# Mutating a nanobody against an iron-only hydrogenase system regulator

The starting design is a 115-residue nanobody that sits across a helix and the neighboring strands of its target, an iron-only hydrogenase system regulator from Bacteroidota (possibly just one domain of it). All structures here are models, and the effects on binding are computed estimates that have not been tested experimentally.

Target sequence: MKEIRILGLLIIDRIKEAGQTQRLLTDNAAIIRSRLGFHEVTEATCSRTGVILLQLTGSSDQQDLLEASLRALRGVEVQRMRFEL

Starting nanobody: QVQLVESGGGLVQAGGSLRLSCAASGFTFSSEAAYWYRQAPGKEREWVAAISRSGKLTEYADSVKGRFTISRDNAKNTVYLQMNSLKPEDTAVYYCYVDGRGEYWGQGTQVTVSA

Predicted starting complex, target first:
């Protein structure tokens, strides 16, 4: 079954989680078709909360495992948008 | 309606083994990854293991790697967690979880590991 999967990652403390999250994304770059990252900036402090949007490719099993690995990261909240073709 | 029902929990001595089962109904189980989480008293629910929809790919928390094995039988709509070499710190309520058309959680099964 072919699907389009988009993951929204909310990084609660992007300063503390940068290494683990970035390593996981780098290791799985072959199944990440598109990636967009952003965070809020305030005058008083740099926001620690960050958001990453991922459009996935690869097999459904590969996408399942990447999603699971992301859900395993401390301080990362994952939401999924899925369209079936 | 979607249901996830865990079973197989109990009291076991350290070093022992248990096999948990999670029976799924009300959705296409074989189209979804499945997960085990656990929650010890006074602690946040933690991810334990995950298995891809076909069963080909698995991942584990570092704390259980080498001791726990997740598996699934899609013909029976069931996911399993084989827990070996149990430690007192494995004591928790174990939950199965599926993110399908919504987030679905079982009611949990208690695992207690005594010294």
């Amino acid at each position: 079954m072919k699907e389009i999967r988009i993951l929204g990652l909310l990084i609660i403390d992007r300063i503390k989680e940068a290494g683990q999250t970035q390593r996981l994304l780098t290791d799985n770059a072959a199944i990440i078709r598109s990636r967009l990252g952003f965070h809020e900036v305030t005058e008083a402090t740099c926001s620690r909360t960050g958001v990453i949007l991922l459009q996935l490719t690869g097999s459904s099993d590969q996408q399942d495992l990447l999603e699971a690995s992301l859900r395993a990261l401390r301080g990362v909240e994952v939401q999924r948008m899925r369209f079936e073709l | 309606q979607v249901q996830l029902v865990e079973s197989g929990g109990g009291l076991v001595q350290a070093g022992g083994s248990l096999r948990l089962s999670c029976a799924a109904s009300g959705f296409t189980f074989s189209s979804e990854a499945a997960y085990w989480y656990r929650q010890a008293p006074g602690k946040e629910r933690e991810w334990v293991a995950a298995i891809s929809r076909s069963g080909k790919l698995t991942e584990y928390a570092d704390s259980v790697k080498g001791r726990f094995t997740i598996s699934r039988d899609n013909a029976k709509n069931t996911v399993y967690l084989q827990m070996n070499s149990l430690k007192p710190e494995d004591t928790a309520v174990y939950y199965c979880y599926v993110d399908g058309r919504g987030e679905y959680w079982g009611q949990g099964t208690q695992v207690t590991v005594s010294a």

Numbering runs sequentially along each chain, without an antibody numbering scheme. The binder's CDR2 covers the end of the target helix that carries D61, D64 and L65. Farther along that helix, binder Y35 lies against A68 and R71, and framework residue W47 against A72. On the strand side, binder E32 pairs with target R80 and R82, while CDR3 hydrogen bonds to R80. Each step is made on the current lead, the best design so far, and compared with it.

## 1. A to R at position 33, Y to F at position 35

Together these CDR1 mutations are predicted to impair binding severely. Binder A33 originally fits against target D64, and Y35 against A68 and R71, but the variant cannot be placed reliably on the target. Arginine may be too large for the alanine's space, although this step cannot separate the two mutations. Neither is kept.

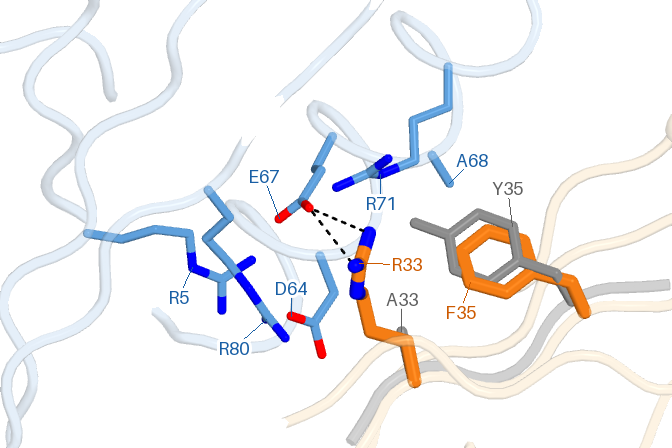
A to R at 33 and Y to F at 35 near target D64, A68 and R71, with old side chains gray, new ones orange and target residues blue. Each close-up shows one of several predicted models, with close polar atoms joined by dashes; the description keeps to bonds found in a majority of the models.

## 2. G to I at position 100

This variant is expected to be a stronger binder and becomes the current lead. The glycine in CDR3 makes a backbone hydrogen bond to target R80, whereas the isoleucine only grazes that residue in this model. Elsewhere, binder Y97 gains a hydrogen bond to target R71. A branched residue may restrict the loop helpfully, since its own contacts do not explain the gain.

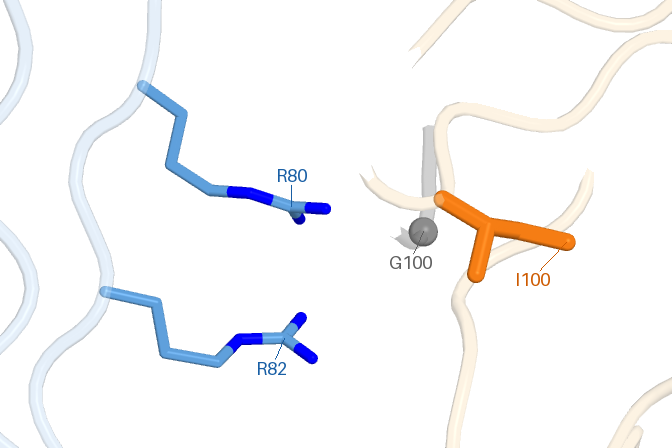
G to I at 100, with target R80 and R82.

## 3. S to Y at position 31

Predicted binding is stronger, so the tyrosine is carried forward. Serine at this CDR1 position hardly reaches target R82. Tyrosine rests against target M1 and makes a backbone hydrogen bond to R82, and the model adds packing of binder S52 against target D64 and binder D99 against target R71. An aromatic ring suits methionine's nonpolar side chain and plausibly extends the interface.

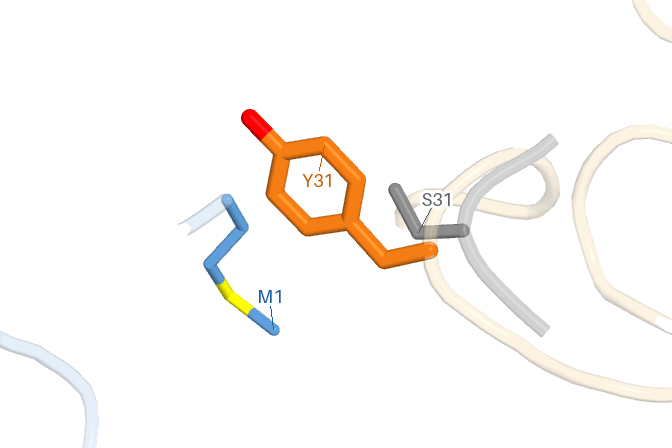
S to Y at 31, with target M1.

## 4. R to N at position 53

Predicted binding is essentially unchanged, and the current lead stays. Binder R53, in CDR2, forms salt bridges with target E3 and D64 but also sits near the positive R5 and R82. Asparagine gives up both attraction and repulsion, hydrogen bonding to target S60, D61 and D64 instead. Binder K56 gains contact with D61, while binder Y31 loses its bond to R82 and D99 its packing against R71. These changes may roughly cancel.

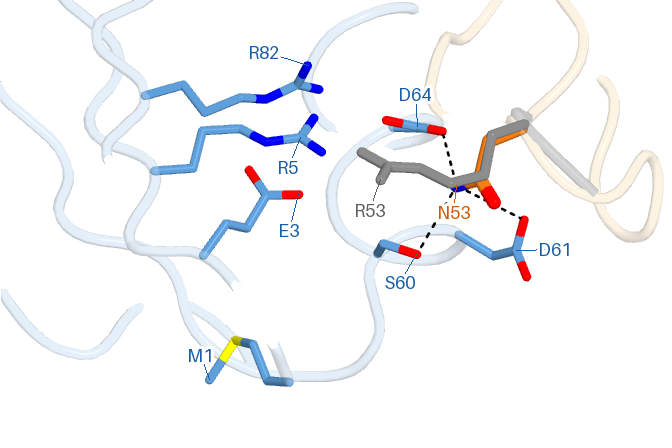
R to N at 53, among target E3, R5, S60, D61, D64 and R82.

## 5. R to K at position 53, T to L at position 58

The pair is predicted to impair binding and is dropped. Lysine keeps the salt bridges to target E3 and D64, remains close to R5 and R82, and adds a hydrogen bond to S60. At binder position 58, leucine only brushes target L65, as threonine does. The contacts do not account for the loss, and either mutation could be responsible.

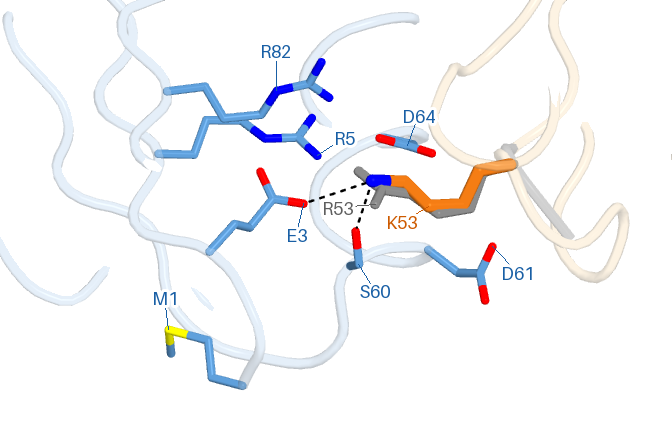
R to K at 53, among target E3, R5, S60, D64 and R82.

## 6. S to A at position 54

The alanine variant is expected to be a much weaker binder, so serine stays. Binder S54 hydrogen bonds to target D61 through both backbone and side chain. Alanine keeps only the backbone bond, and a new contact between binder K56 and D61 does not compensate. The hydroxyl appears to be an important partner for this carboxylate.

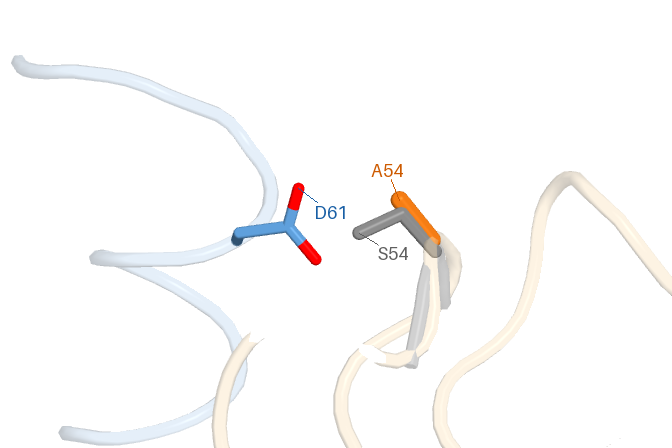
S to A at 54, with target D61.

## 7. E to F at position 32

Predicted binding is far weaker, and the mutation is discarded. Binder E32 forms salt bridges with target R80 and R82. Phenylalanine can lie against R82 but offers no countercharge, and neighboring binder Y31 loses its backbone bond to R82. These adjacent arginines seem to need an acid more than a nonpolar surface.

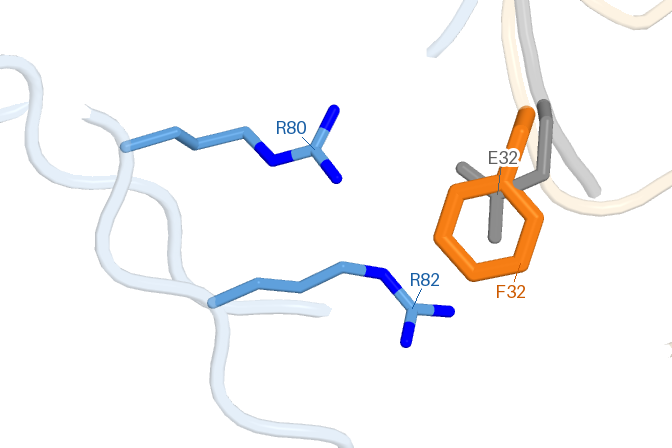
E to F at 32, with target R80 and R82.

## 8. Y to F at position 35

On its own, this mutation is predicted to impair binding sharply, and tyrosine is retained. The binder's ring contacts target A68 and R71 with or without its hydroxyl, so the contacts leave the loss unexplained. The hydroxyl might support the binder's own structure or suit the polar surroundings. This mutation could also have contributed to the result of step 1.

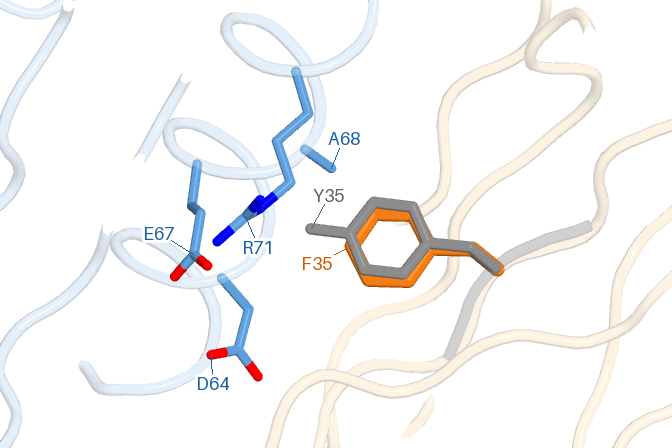
Y to F at 35, with target D64, E67, A68 and R71.

## 9. E to M at position 59, D to W at position 99

The double mutant is expected to be a stronger binder and takes over as the current lead. Binder E59 scarcely meets target L65 and S69, while methionine settles against L65, A68 and S69, a largely nonpolar patch of the helix.

In CDR3, D99 has a salt bridge to target R71 but lies near the like-charged E67. Tryptophan removes both interactions, keeps the packing against R71 and R80 and the backbone bond to R80, and also reaches Q79. Binder Y97 loses its hydrogen bond to R71. Broader packing and less repulsion may outweigh the lost polar contacts, but neither mutation can be credited alone.

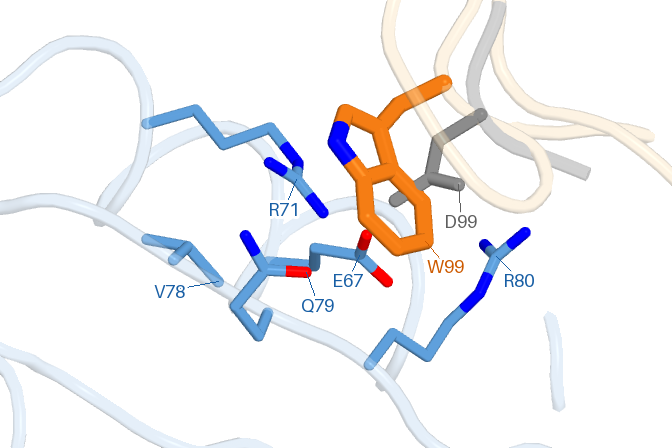
D to W at 99, with target E67, R71, V78, Q79 and R80.

## 10. A to K at position 50, S to R at position 52

Predicted binding is much weaker, and neither mutation is kept. In the current lead, binder A50 lightly touches target A68, and S52 nestles against D61 and D64, hydrogen bonding to D61. The variant has no dependable modeled position on the target. Positive charges might seem suited to this acidic helix, but one or both long side chains probably lack room.

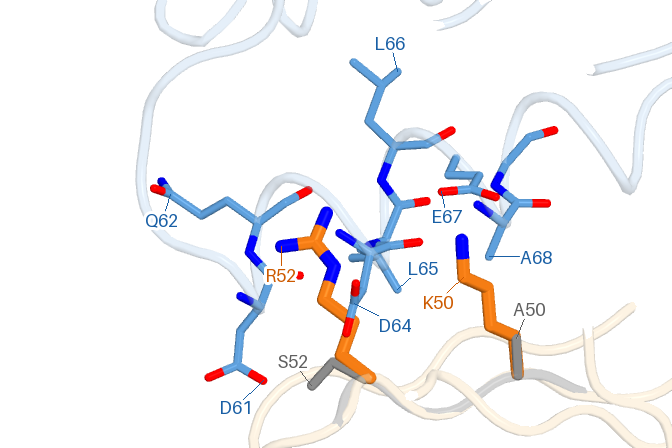
A to K at 50 and S to R at 52, overlaid on the earlier design's pose beside target D61, D64, L65 and A68.

## 11. W to Y at position 99

This swap is predicted to leave binding about the same, so tryptophan remains. Tyrosine preserves the packing against target R71 and R80 and the backbone bond to R80. It replaces packing against Q79 with a hydrogen bond and adds a bond to the backbone of R80. Either aromatic ring seems able to cover this surface.

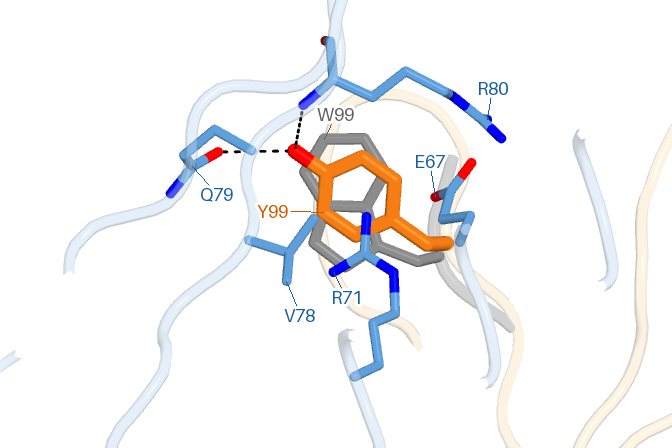
W to Y at 99, with target R71, Q79 and R80.

## 12. Y to W at position 31, R to N at position 53

Predicted binding shows no clear change, and the current lead is retained. Binder W31 keeps the contact with target M1 and the backbone bond to R82, and extends to E84. Binder N53 again trades charged interactions for hydrogen bonds to target S60, D61 and D64, with binder K56 touching D61. Since asparagine alone made little difference in step 4, the larger ring probably adds little too.

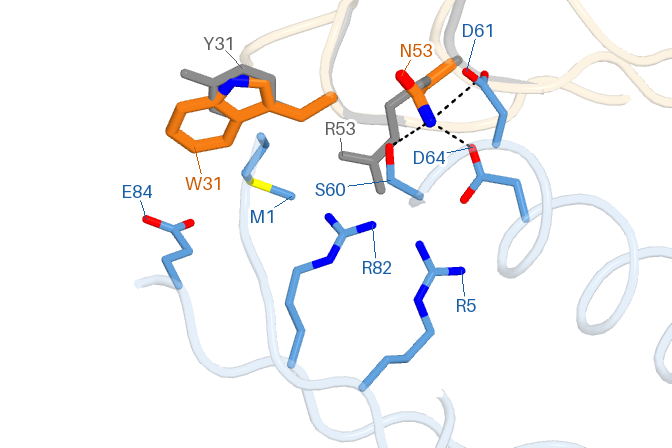
Y to W at 31 and R to N at 53, with target M1, S60, D61, D64, R82 and E84.

## 13. S to T at position 54

The threonine variant is expected to bind about as well as the current lead and is not adopted. It keeps serine's backbone and side-chain hydrogen bonds to target D61 and adds some packing there. Set beside the alanine in step 6, this suggests that the hydroxyl matters and an extra methyl group is simply tolerated.

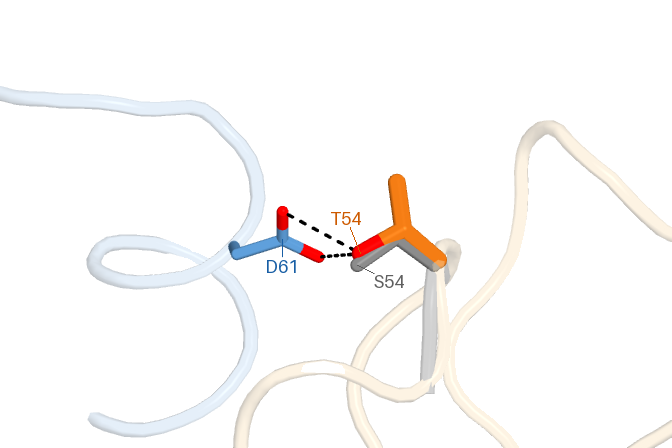
S to T at 54, with target D61.

## 14. R to S at position 53

Little changes in predicted binding, so arginine stays. Serine loses the salt bridges to target E3 and D64 but escapes R5 and R82. It hydrogen bonds to D64 through backbone and side chain, and binder K56 again contacts target D61. Arginine's charge apparently brings little net benefit on this mixed patch. Every residue tried here retains the backbone bond to D64.

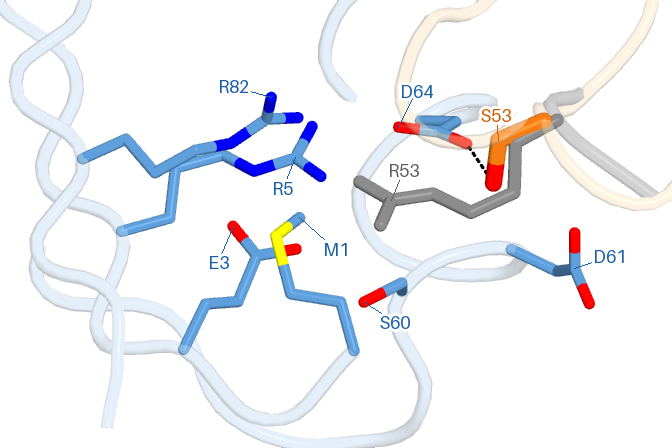
R to S at 53, among target E3, R5, S60, D64 and R82.

## 15. E to K at position 32, T to S at position 58

This combination is predicted to impair binding greatly and is set aside. Binder K32 replaces the salt bridges to target R80 and R82 with a positive charge beside R80. Binder Y31 loses its contacts with target M1 and R82, and binder R53 is no longer near R82. Serine at 58, like threonine, only skims target L65. Given step 7, the charge reversal is the likelier cause, though it is not isolated here.

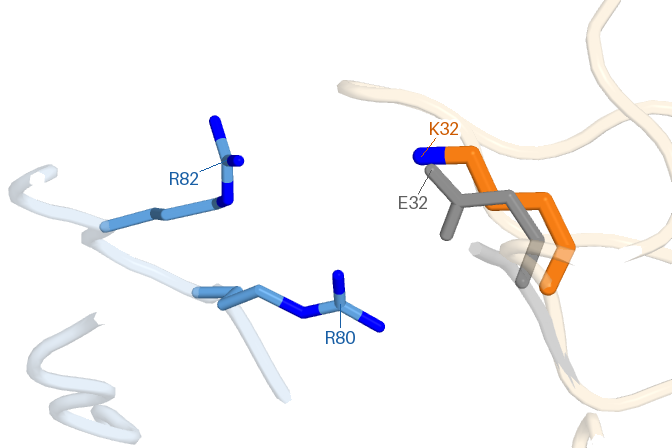
E to K at 32, with target R80 and R82.

## 16. L to I at position 57

The result is expected to be a weaker binder, and leucine is kept. Binder L57 lies across target D61, Q62 and L65, whereas isoleucine maintains contact with D61 and L65 but misses Q62. The two side chains are the same size, so branching closer to the backbone probably fits this helix surface less well.

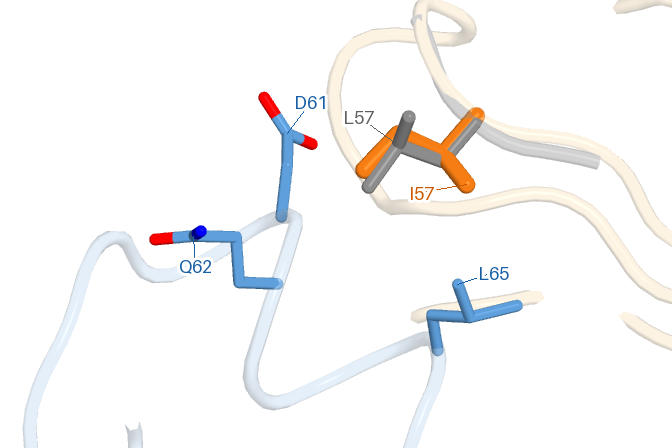
L to I at 57, with target D61, Q62 and L65.

## 17. S to K at position 52

Predicted binding is drastically weaker, and the current lead stands. Serine fits against target D61 and D64 and hydrogen bonds to D61, but with lysine the model finds no convincing binding arrangement. As with the arginine in step 10, crowding is a plausible reason, even with acidic partners nearby.

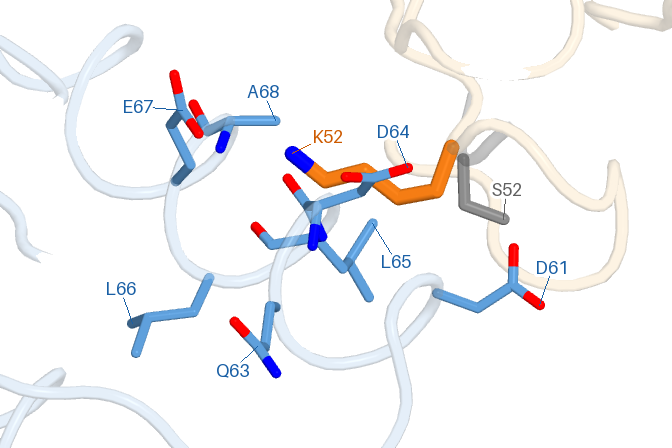
S to K at 52, overlaid on the earlier design's pose beside target D61, D64, L65 and A68.

## The best design

The best design comes from step 9 and carries S to Y at position 31, E to M at position 59, D to W at position 99 and G to I at position 100. Its predicted binding is far stronger than the starting design's. The interface is modeled with confidence, and in it binder I100 makes a backbone hydrogen bond to target R80, as the original glycine does.

Final nanobody: QVQLVESGGGLVQAGGSLRLSCAASGFTFSYEAAYWYRQAPGKEREWVAAISRSGKLTMYADSVKGRFTISRDNAKNTVYLQMNSLKPEDTAVYYCYVWIRGEYWGQGTQVTVSA

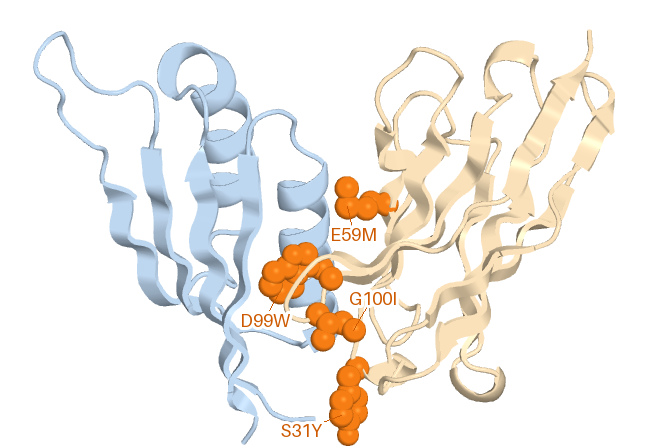
The whole final complex, with the target pale blue, the binder pale orange and side chains that differ from the start as orange spheres.

## What this target wants from a binder

The predictions favor keeping a specific polar core. Binder position 32 needs an acid facing target R80 and R82. Target D61 is best served by a small serine at binder position 52 and a hydroxyl, from serine or threonine, at 54. Along the helix, the models prefer tyrosine at binder position 35, against target A68 and R71, and leucine at 57, against target D61, Q62 and L65.

Around that core, the predictions favor larger aromatic and nonpolar residues: an aromatic at binder position 31 against target M1, isoleucine at 100, and methionine at 59 together with tryptophan or tyrosine at 99. Binder position 53 is more forgiving, with arginine, asparagine and serine giving similar predicted binding.

The changes to avoid, according to these models, are removing or reversing the charge at binder position 32, losing the hydroxyl at 35 or 54, switching to isoleucine at 57, and placing a long basic residue at 52. Long basic residues at 33 and 50 are also suspect, though each was tried only alongside another mutation.